Scientist: The target is a ParE-like toxin domain-containing protein from Vibrionaceae, and the site spans helices and neighboring strands.

Target sequence: MGKHLSIKIGNLPRTFKKSLSGMPPEIAKKARNITQQIASGTPTGEFEAKRLTINRKVLSFKIGSRYRMLMAETPNGIEPWMCCSHEDYNKIYMRISTS

Starting minibinder, 88 residues: HLSARARERMRAFVEELARRFRGDREAERVLEEARRAVEEGSPDRFVTRLALAIALALPELDPLEIARSLAEVDEEVERIEEEERRAQ

Predicted starting complex, target first:
């Protein structure tokens, strides 16, 4: 089952946009491109999106070998949350959920 | 770019979270990165470092709740900057 954006591309969250400003320009461009394709109806499976084990509401997308883009799942679809390095992603992935 | 007043408010946010997350070494390390971002005048890095620290320290929080809270912090900083421009 594919996921779709719960928000319009012109209304991306501030935190997501600010995370892209800290990325190499090529990575930010790829992250925006993937987001635009999902907004246009491309299923997330085409990007091999994976749910985080410790937080099933989060989908991760590979952006090259060293970066990840994270999207949060809502009842209405998915919303971009943050682009980060694989090192930062590993910090989140290695955490044990306690809720 | 950032006024001294805005930096002071940003430092206050970092120190509040540092008190709340005391004892969580990974969150504390990320908060130190946020502290450096304030001193460097890098508000975008400041926001992303806060988001990561909160996600590490409070893994049960919905990422969208984190993003909403940080949007409020970011808006407060922007209001300070607007006030500073008007005062000049």
């Amino acid at each position: 089952m594919g996921k779709h954006l719960s928000i319009k591309i012109g209304n991306l969250p501030r935190t997501f946009k600010k995370s892209l400003s800290g990325m190499p320009p090529e990575i930010a461009k790829k992250a925006r491109n993937i987001t635009q394709q999902i907004a246009s109806g491309t299923p997330t499976g085409e990007f091999e999106a994976k749910r985080l084990t410790i937080n099933r509401k989060v989908l991760s997308f590979k952006i090259g070998s060293r970066y990840r883009m994270l999207m949060a799942e809502t009842p209405n679809g998915i919303e971009p949350w943050m682009c980060c390095s694989h090192e930062d992603y590993n910090k989140i992935y290695m955490r044990i959920s306690t809720s | 770019h950032l006024s001294a007043r805005a930096r002071e408010r940003m430092r206050a946010f970092v120190e509040e979270l540092a008190r709340r997350f005391r004892g969580d070494r990974e969150a504390e390390r990320v908060l130190e990165e946020a502290r450096r971002a304030v001193e460097e005048g890098s508000p975008d890095r400041f926001v992303t470092r806060l988001a990561l620290a909160i996600a590490l320290a409070l893994p049960e929080l919905d990422p969208l709740e984190i993003a909403r809270s940080l949007a409020e912090v970011d808006e407060e900083v922007e209001r300070i900057e607007e006030e500073e421009r008007r005062a000049q």

How do they meet?

Colleague: Mainly through binder helices 3 and 4, which face the target's hydrophobic W81 and I92, basic R14, K18, K91 and R95, and acidic D88. Every structure and outcome here is a computed prediction, unchecked by experiment.

Scientist: Call the best binder so far the template. What about A to Q at position 27, D to K at 44 and L to N at 52?

Colleague: That mutant is predicted to be strongly damaging. Binder D44 pairs with target K18 and hydrogen-bonds to S21, binder L52 rests against target D88 and I92, and binder A27 grazes target R95. Charge reversal and lost hydrophobic packing could both matter, but the mutant has no reliable pose to inspect.

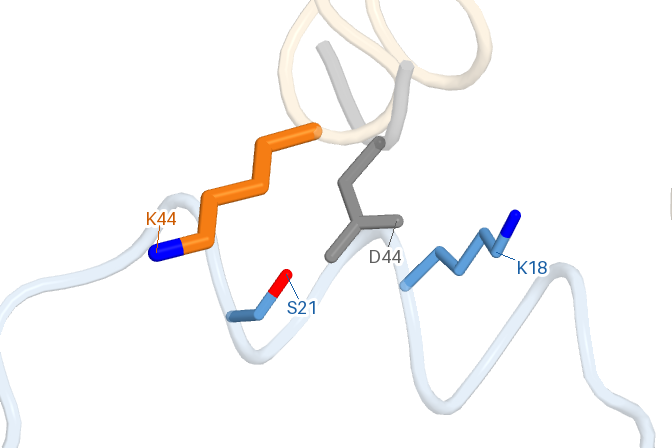
D to K at position 44 near target K18 and S21, with the old side chain gray, the new orange and target residues blue. Throughout, dashed lines are the polar contacts of just the one model drawn; the text follows the consensus of the predictions, so the two can differ.

Scientist: And A to I at position 51 alone?

Colleague: It is computed to be highly unfavorable. The alanine, in helix 3, just reaches target T15 and M82. Isoleucine leaves the binder's placement uncertain on this template, and those light contacts don't explain why.

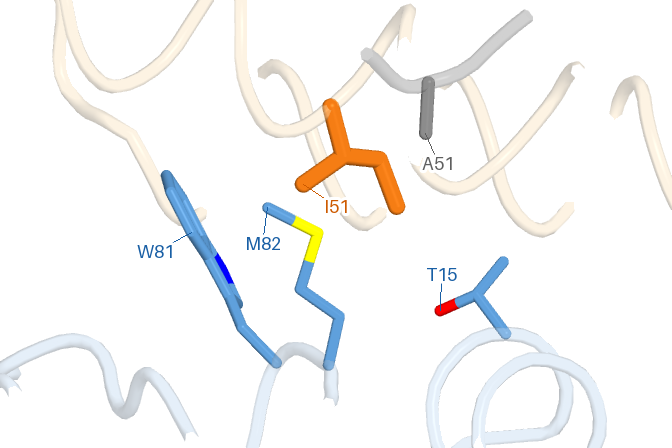
A to I at position 51, with target T15, W81 and M82.

Scientist: E to D at position 26, V to M at 47 and L to E at 64?

Colleague: They are predicted to be severely deleterious. In the template, E26 brushes target K91 and R95, V47 meets target K18, and L64 lies against target A72 and E79. No clear complex emerges; repulsion between the new glutamate and target E79 is one possible cause.

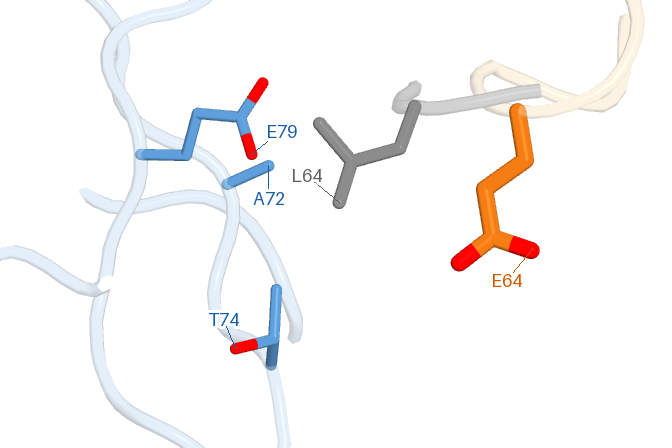
L to E at position 64, overlaid on the template's pose, with target A72, T74 and E79.

Scientist: T to S at position 48 with E to R at 75?

Colleague: This pair is predicted to be advantageous and becomes the template. In helix 3, the smaller serine keeps threonine's contact with target S19 but gives up K18. In helix 4, the arginine sits near target R14, a like charge, which doesn't explain the gain. Contacts gained in the binder's loop may contribute: P59 makes a backbone hydrogen bond with target N55, and E60 meets target I54.

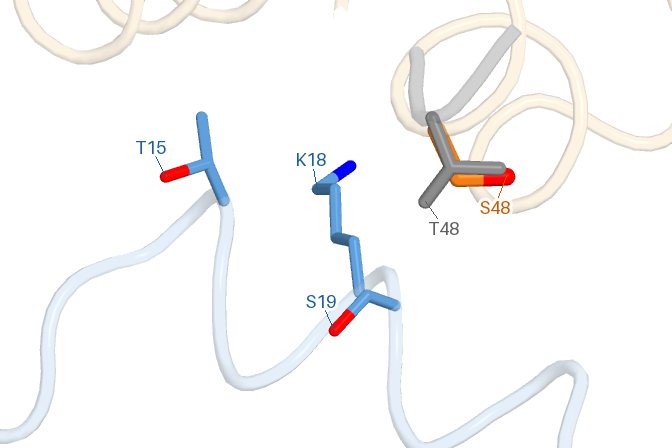
T to S at position 48, with target T15, K18 and S19.

Scientist: What about L to P at position 64 and E to H at 78?

Colleague: The computed result is very unfavorable, with no dependable pose. Binder L64 covers target A72, T74 and E79, while binder E78 forms a salt bridge with target R14. Proline may distort helix 4, and mostly neutral histidine would weaken that charge pairing.

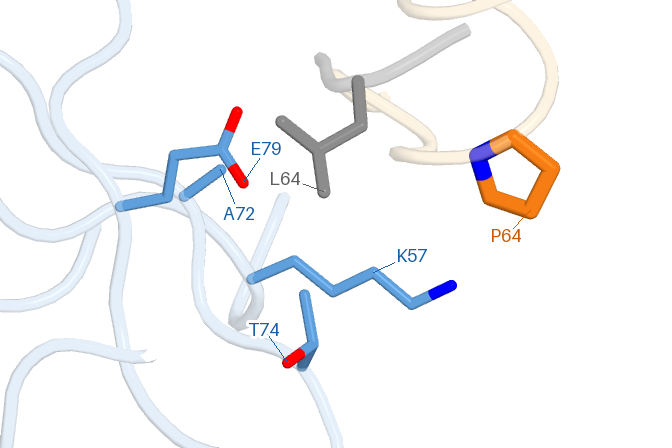
L to P at position 64, overlaid on the template's pose, with target A72, T74 and E79.

Scientist: A to L at position 55, E to L at 60 and L to A at 64?

Colleague: Together they are predicted to be highly damaging. Binder A55 sits against target W81, where leucine may be crowded. The other mutations alter the side chain beside target I54 and shorten the one covering target A72, T74 and E79. The complex is unresolved, and no single mutation can be blamed.

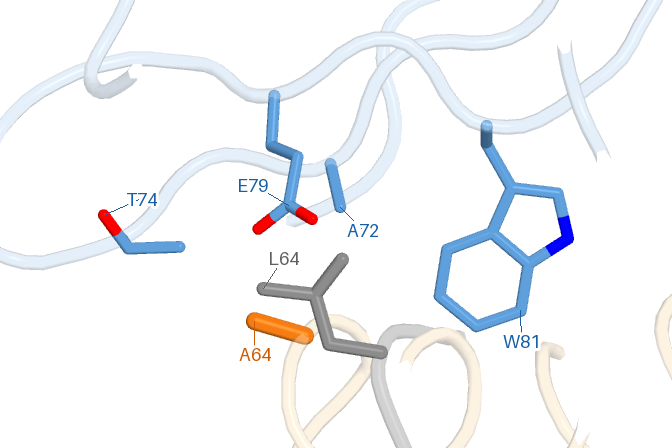
L to A at position 64, with target A72, T74, E79 and W81.

Scientist: L to I at position 56 alone?

Colleague: It is predicted to be beneficial and is carried forward. This helix 3 residue keeps its contact with target K91 and its backbone hydrogen bond to R95, but stops packing against I92 and R95. Binder A55 now meets target I92, and binder R29 no longer sits near the like charge of target K91. Branching nearer the backbone may let the helix settle differently.

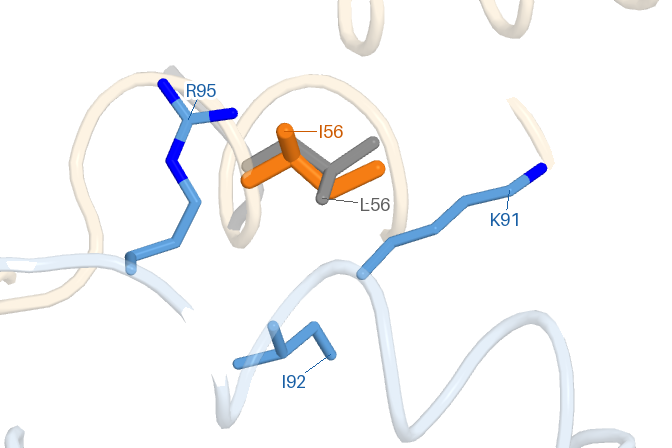
L to I at position 56, with target K91, I92 and R95.

Scientist: I to L at position 56, E to L at 60 and A to T at 71?

Colleague: That combination is computed to be strongly unfavorable, leaving the docking uncertain. Leucine 56 is compatible with earlier templates, so suspicion falls on the others. Binder E60 touches target I54 and hydrogen-bonds to S97, which a leucine side chain cannot do. Threonine adds bulk where binder A71 skims target R14 and T15.

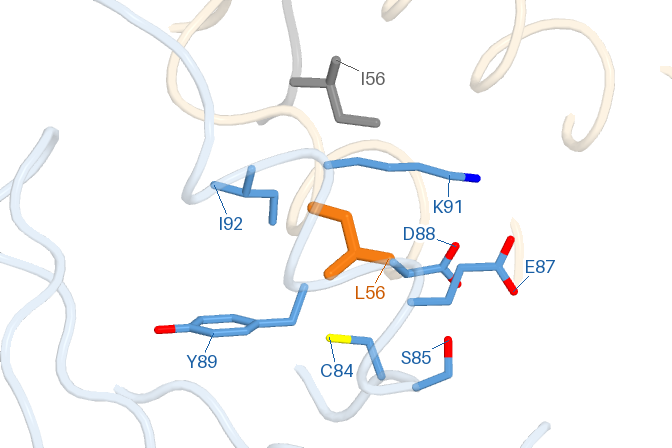
I to L at position 56, overlaid on the template's pose, with target D88, K91 and I92.

Scientist: L to F at position 52 with I to M at 56?

Colleague: The prediction is sharply deleterious, without a trustworthy pose. Binder L52 fits against target D88 and I92, and binder I56 against target K91. Both replacements remain hydrophobic, suggesting that shape matters along helix 3.

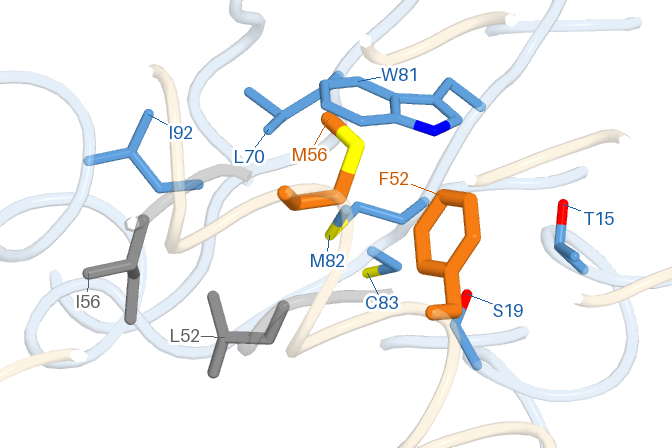
L to F at position 52 and I to M at 56, overlaid on the template's pose, with target W81, M82 and I92.

Scientist: R to E at position 49 and I to A at 66?

Colleague: These are predicted to be severely damaging. Binder R49 forms a salt bridge with target D88, and binder I66 leans on target W81. Glutamate would probably repel that aspartate, while alanine would cover less of the ring. No firm placement remains.

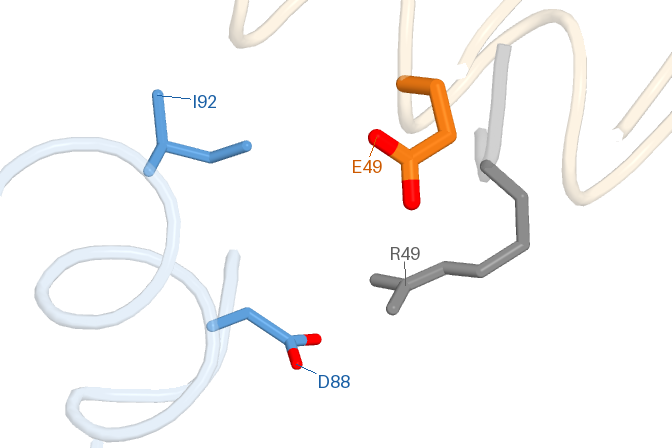
R to E at position 49, with target D88 and I92.

Scientist: How about D to Q at position 62 and A to N at 67?

Colleague: This mutant is computed to be very unfavorable. The asparagine hydrogen-bonds to target T15 and W81, which alanine only brushes. However, glutamine loses the loop's salt bridge to target K57, binder P63 loses its backbone hydrogen bond to target W81, and binder E60 leaves target I54. The new bonds apparently cannot repay those losses.

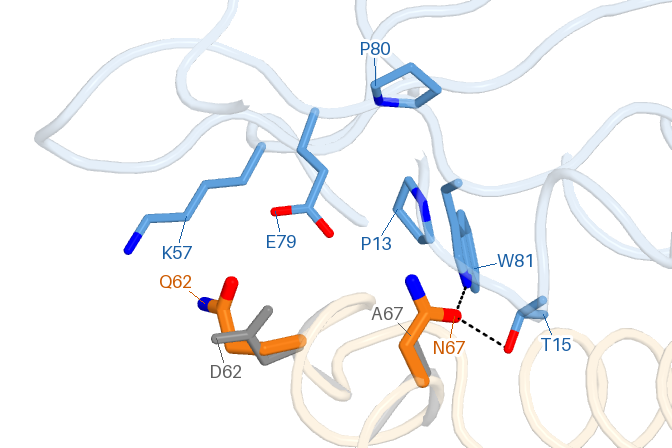
A to N at position 67 and D to Q at 62, with target T15, K57 and W81.

Scientist: R to K at position 49, P to D at 63 and A to I at 67?

Colleague: They are predicted to be strongly deleterious, with no settled complex. Binder P63 nestles among target V58, A72 and W81, a nonpolar setting that probably suits aspartate poorly. Lysine may also alter the pairing with target D88, and isoleucine may crowd target T15 and W81.

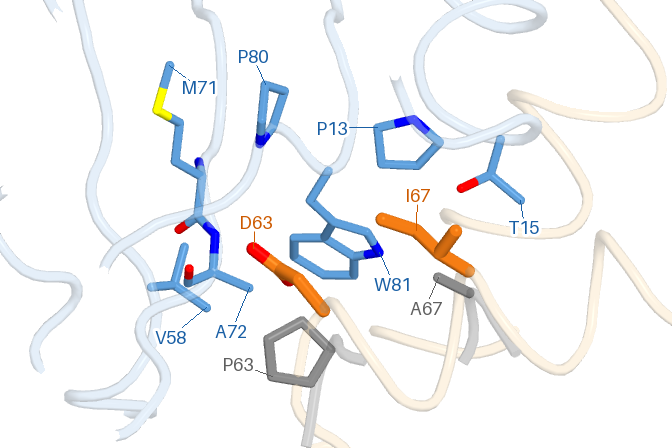
P to D at position 63 and A to I at 67, overlaid on the template's pose, with target T15, V58, A72 and W81.

Scientist: P to W at position 63 with L to Y at 70?

Colleague: The computed outcome is again highly unfavorable. Tryptophan may be too large for proline's place beside target V58, A72 and W81, and tyrosine enlarges a helix 4 residue that scarcely reaches target T15. Without a reliable pose, crowding remains an inference.

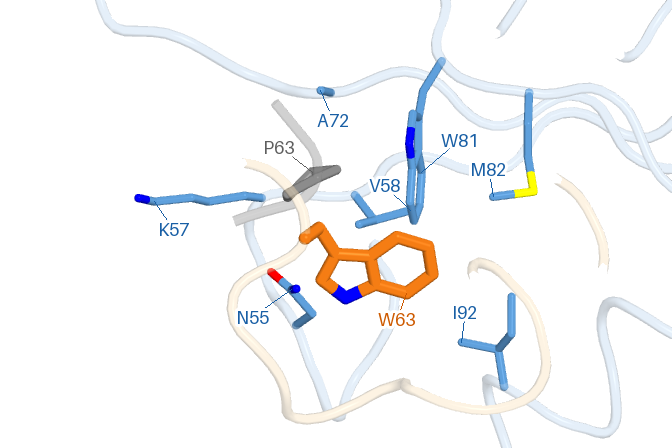
P to W at position 63, overlaid on the template's pose, with target V58, A72 and W81.

Scientist: V to D at position 30, V to W at 47 and R to W at 75?

Colleague: That set is predicted to be very damaging, and its placement is unclear. Binder V47 and R75 lie against target K18 and R14 respectively, where large rings may not fit. Binder V30 hardly contacts target K91, so aspartate might instead disturb helix 2's own packing.

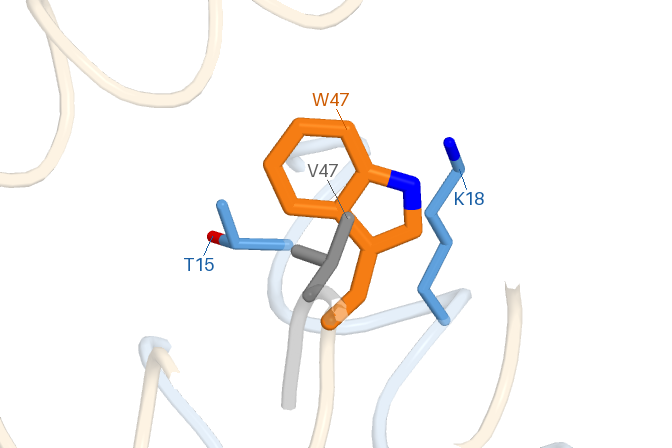
V to W at position 47, with target T15 and K18.

Scientist: L to Q at position 52 and L to P at 64?

Colleague: A strongly deleterious effect is predicted, with no convincing complex. The first leucine contacts target D88 and I92, the second A72, T74 and E79. Losing their packing is a plausible cause, though neither position is mutated alone.

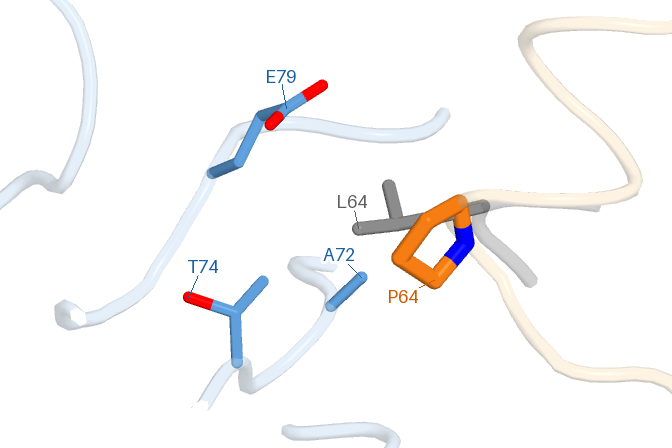
L to P at position 64, overlaid on the template's pose, with target A72, T74 and E79.

Scientist: P to L at position 43, A to I at 51 and I to L at 56?

Colleague: This mutant is computed to be favorable and becomes the template. Binder I51 fits against target T15, W81 and M82, where alanine only grazes M82. Binder L56 reaches target I92 as well as K91, losing the hydrogen bond to R95. Unlike proline, L43 brushes target K18. Binder E26 and R29 gain salt bridges to target K91 and D88 respectively, while contacts with target S19 and S21 disappear.

Isoleucine 51 alone is predicted to be highly damaging in the starting design, so context evidently matters. Perhaps replacing proline lets helix 3 accommodate it, but nothing isolates that effect.

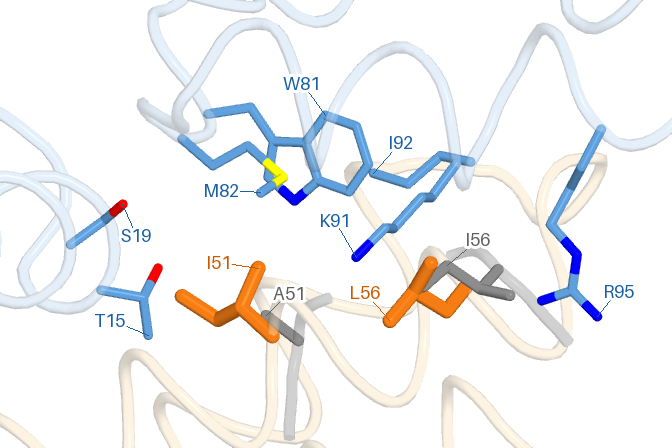
I to L at position 56 and A to I at 51, with target T15, W81, M82, K91 and I92.

Scientist: L to V at position 43, A to K at 55 and D to P at 74?

Colleague: They are predicted to be severely damaging, leaving no clear pose. Lysine would put a charge against target W81 and I92. Proline removes binder D74's salt bridges to target R14 and K18 and may kink helix 4. Valine alters only a glancing contact with target K18.

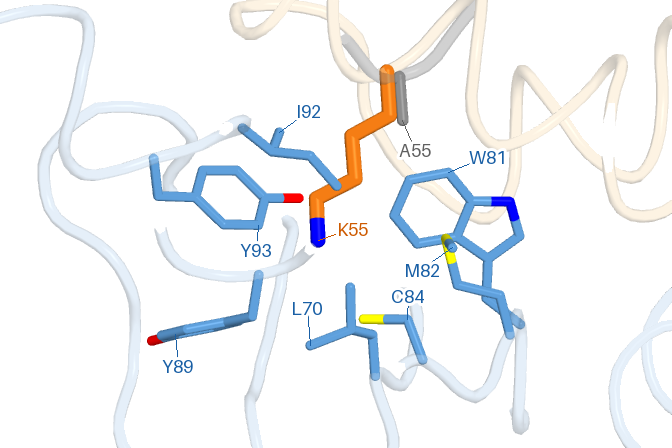
A to K at position 55, overlaid on the template's pose, with target W81, M82 and I92.

Scientist: L to F at position 43 with E to D at 60?

Colleague: The pair is computed to be strongly unfavorable, and the binder cannot be placed reliably. Binder L43 only skims target K18, as binder E60 does target I54 and N55, so the contacts don't explain this large effect.

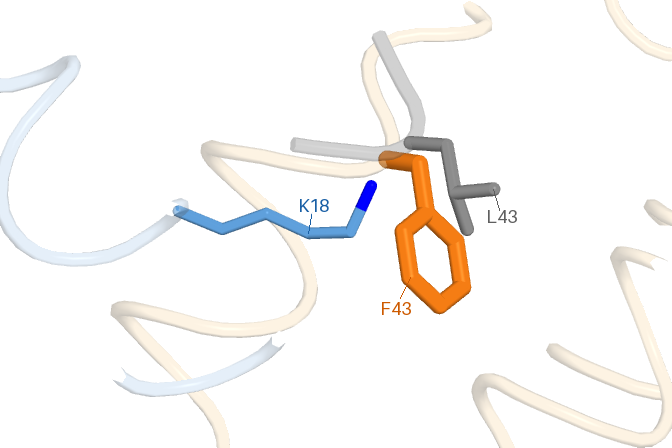
L to F at position 43, with target K18.

Scientist: Which design comes out best?

Colleague: The one carrying P to L at position 43, T to S at 48, A to I at 51 and E to R at 75, with leucine restored at 56. It is computed to be far more favorable than the start, with a confidently modelled interface.

Its sequence: HLSARARERMRAFVEELARRFRGDREAERVLEEARRAVEEGSLDRFVSRLILAIALALPELDPLEIARSLAEVDREVERIEEEERRAQ

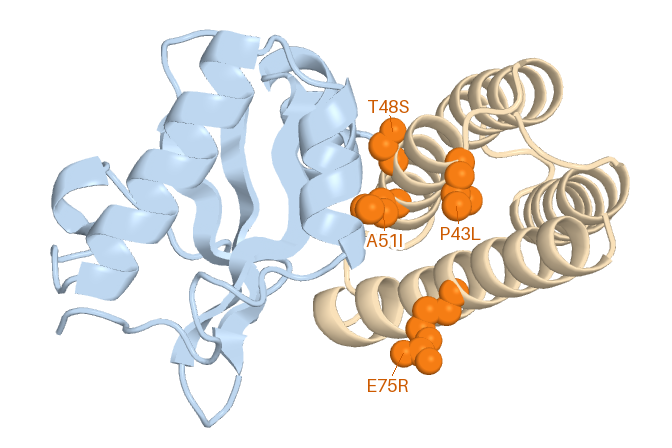
The final complex, with the target pale blue, the binder pale orange and side chains that differ from the start as orange spheres.

Scientist: So what does this target want from a binder?

Colleague: The predictions favor a closely fitted nonpolar center. Binder I51, L52, small A55, L56 and I66 cover the target's W81, M82 and I92 region, while compact P63 and aliphatic L64 meet the target's strands. Around these, they favor complementary charges: binder D44, D74 and E78 toward target R14 and K18, binder D62 toward target K57, binder D24 and E26 toward target R95 and K91, and an arginine toward target D88.

They disfavor reversing those charges, putting polar or aromatic replacements in the center, and adding proline to helix 4. Most of that evidence comes from combined mutations, and as position 51 shows, a side chain's predicted value can depend on the rest of the binder.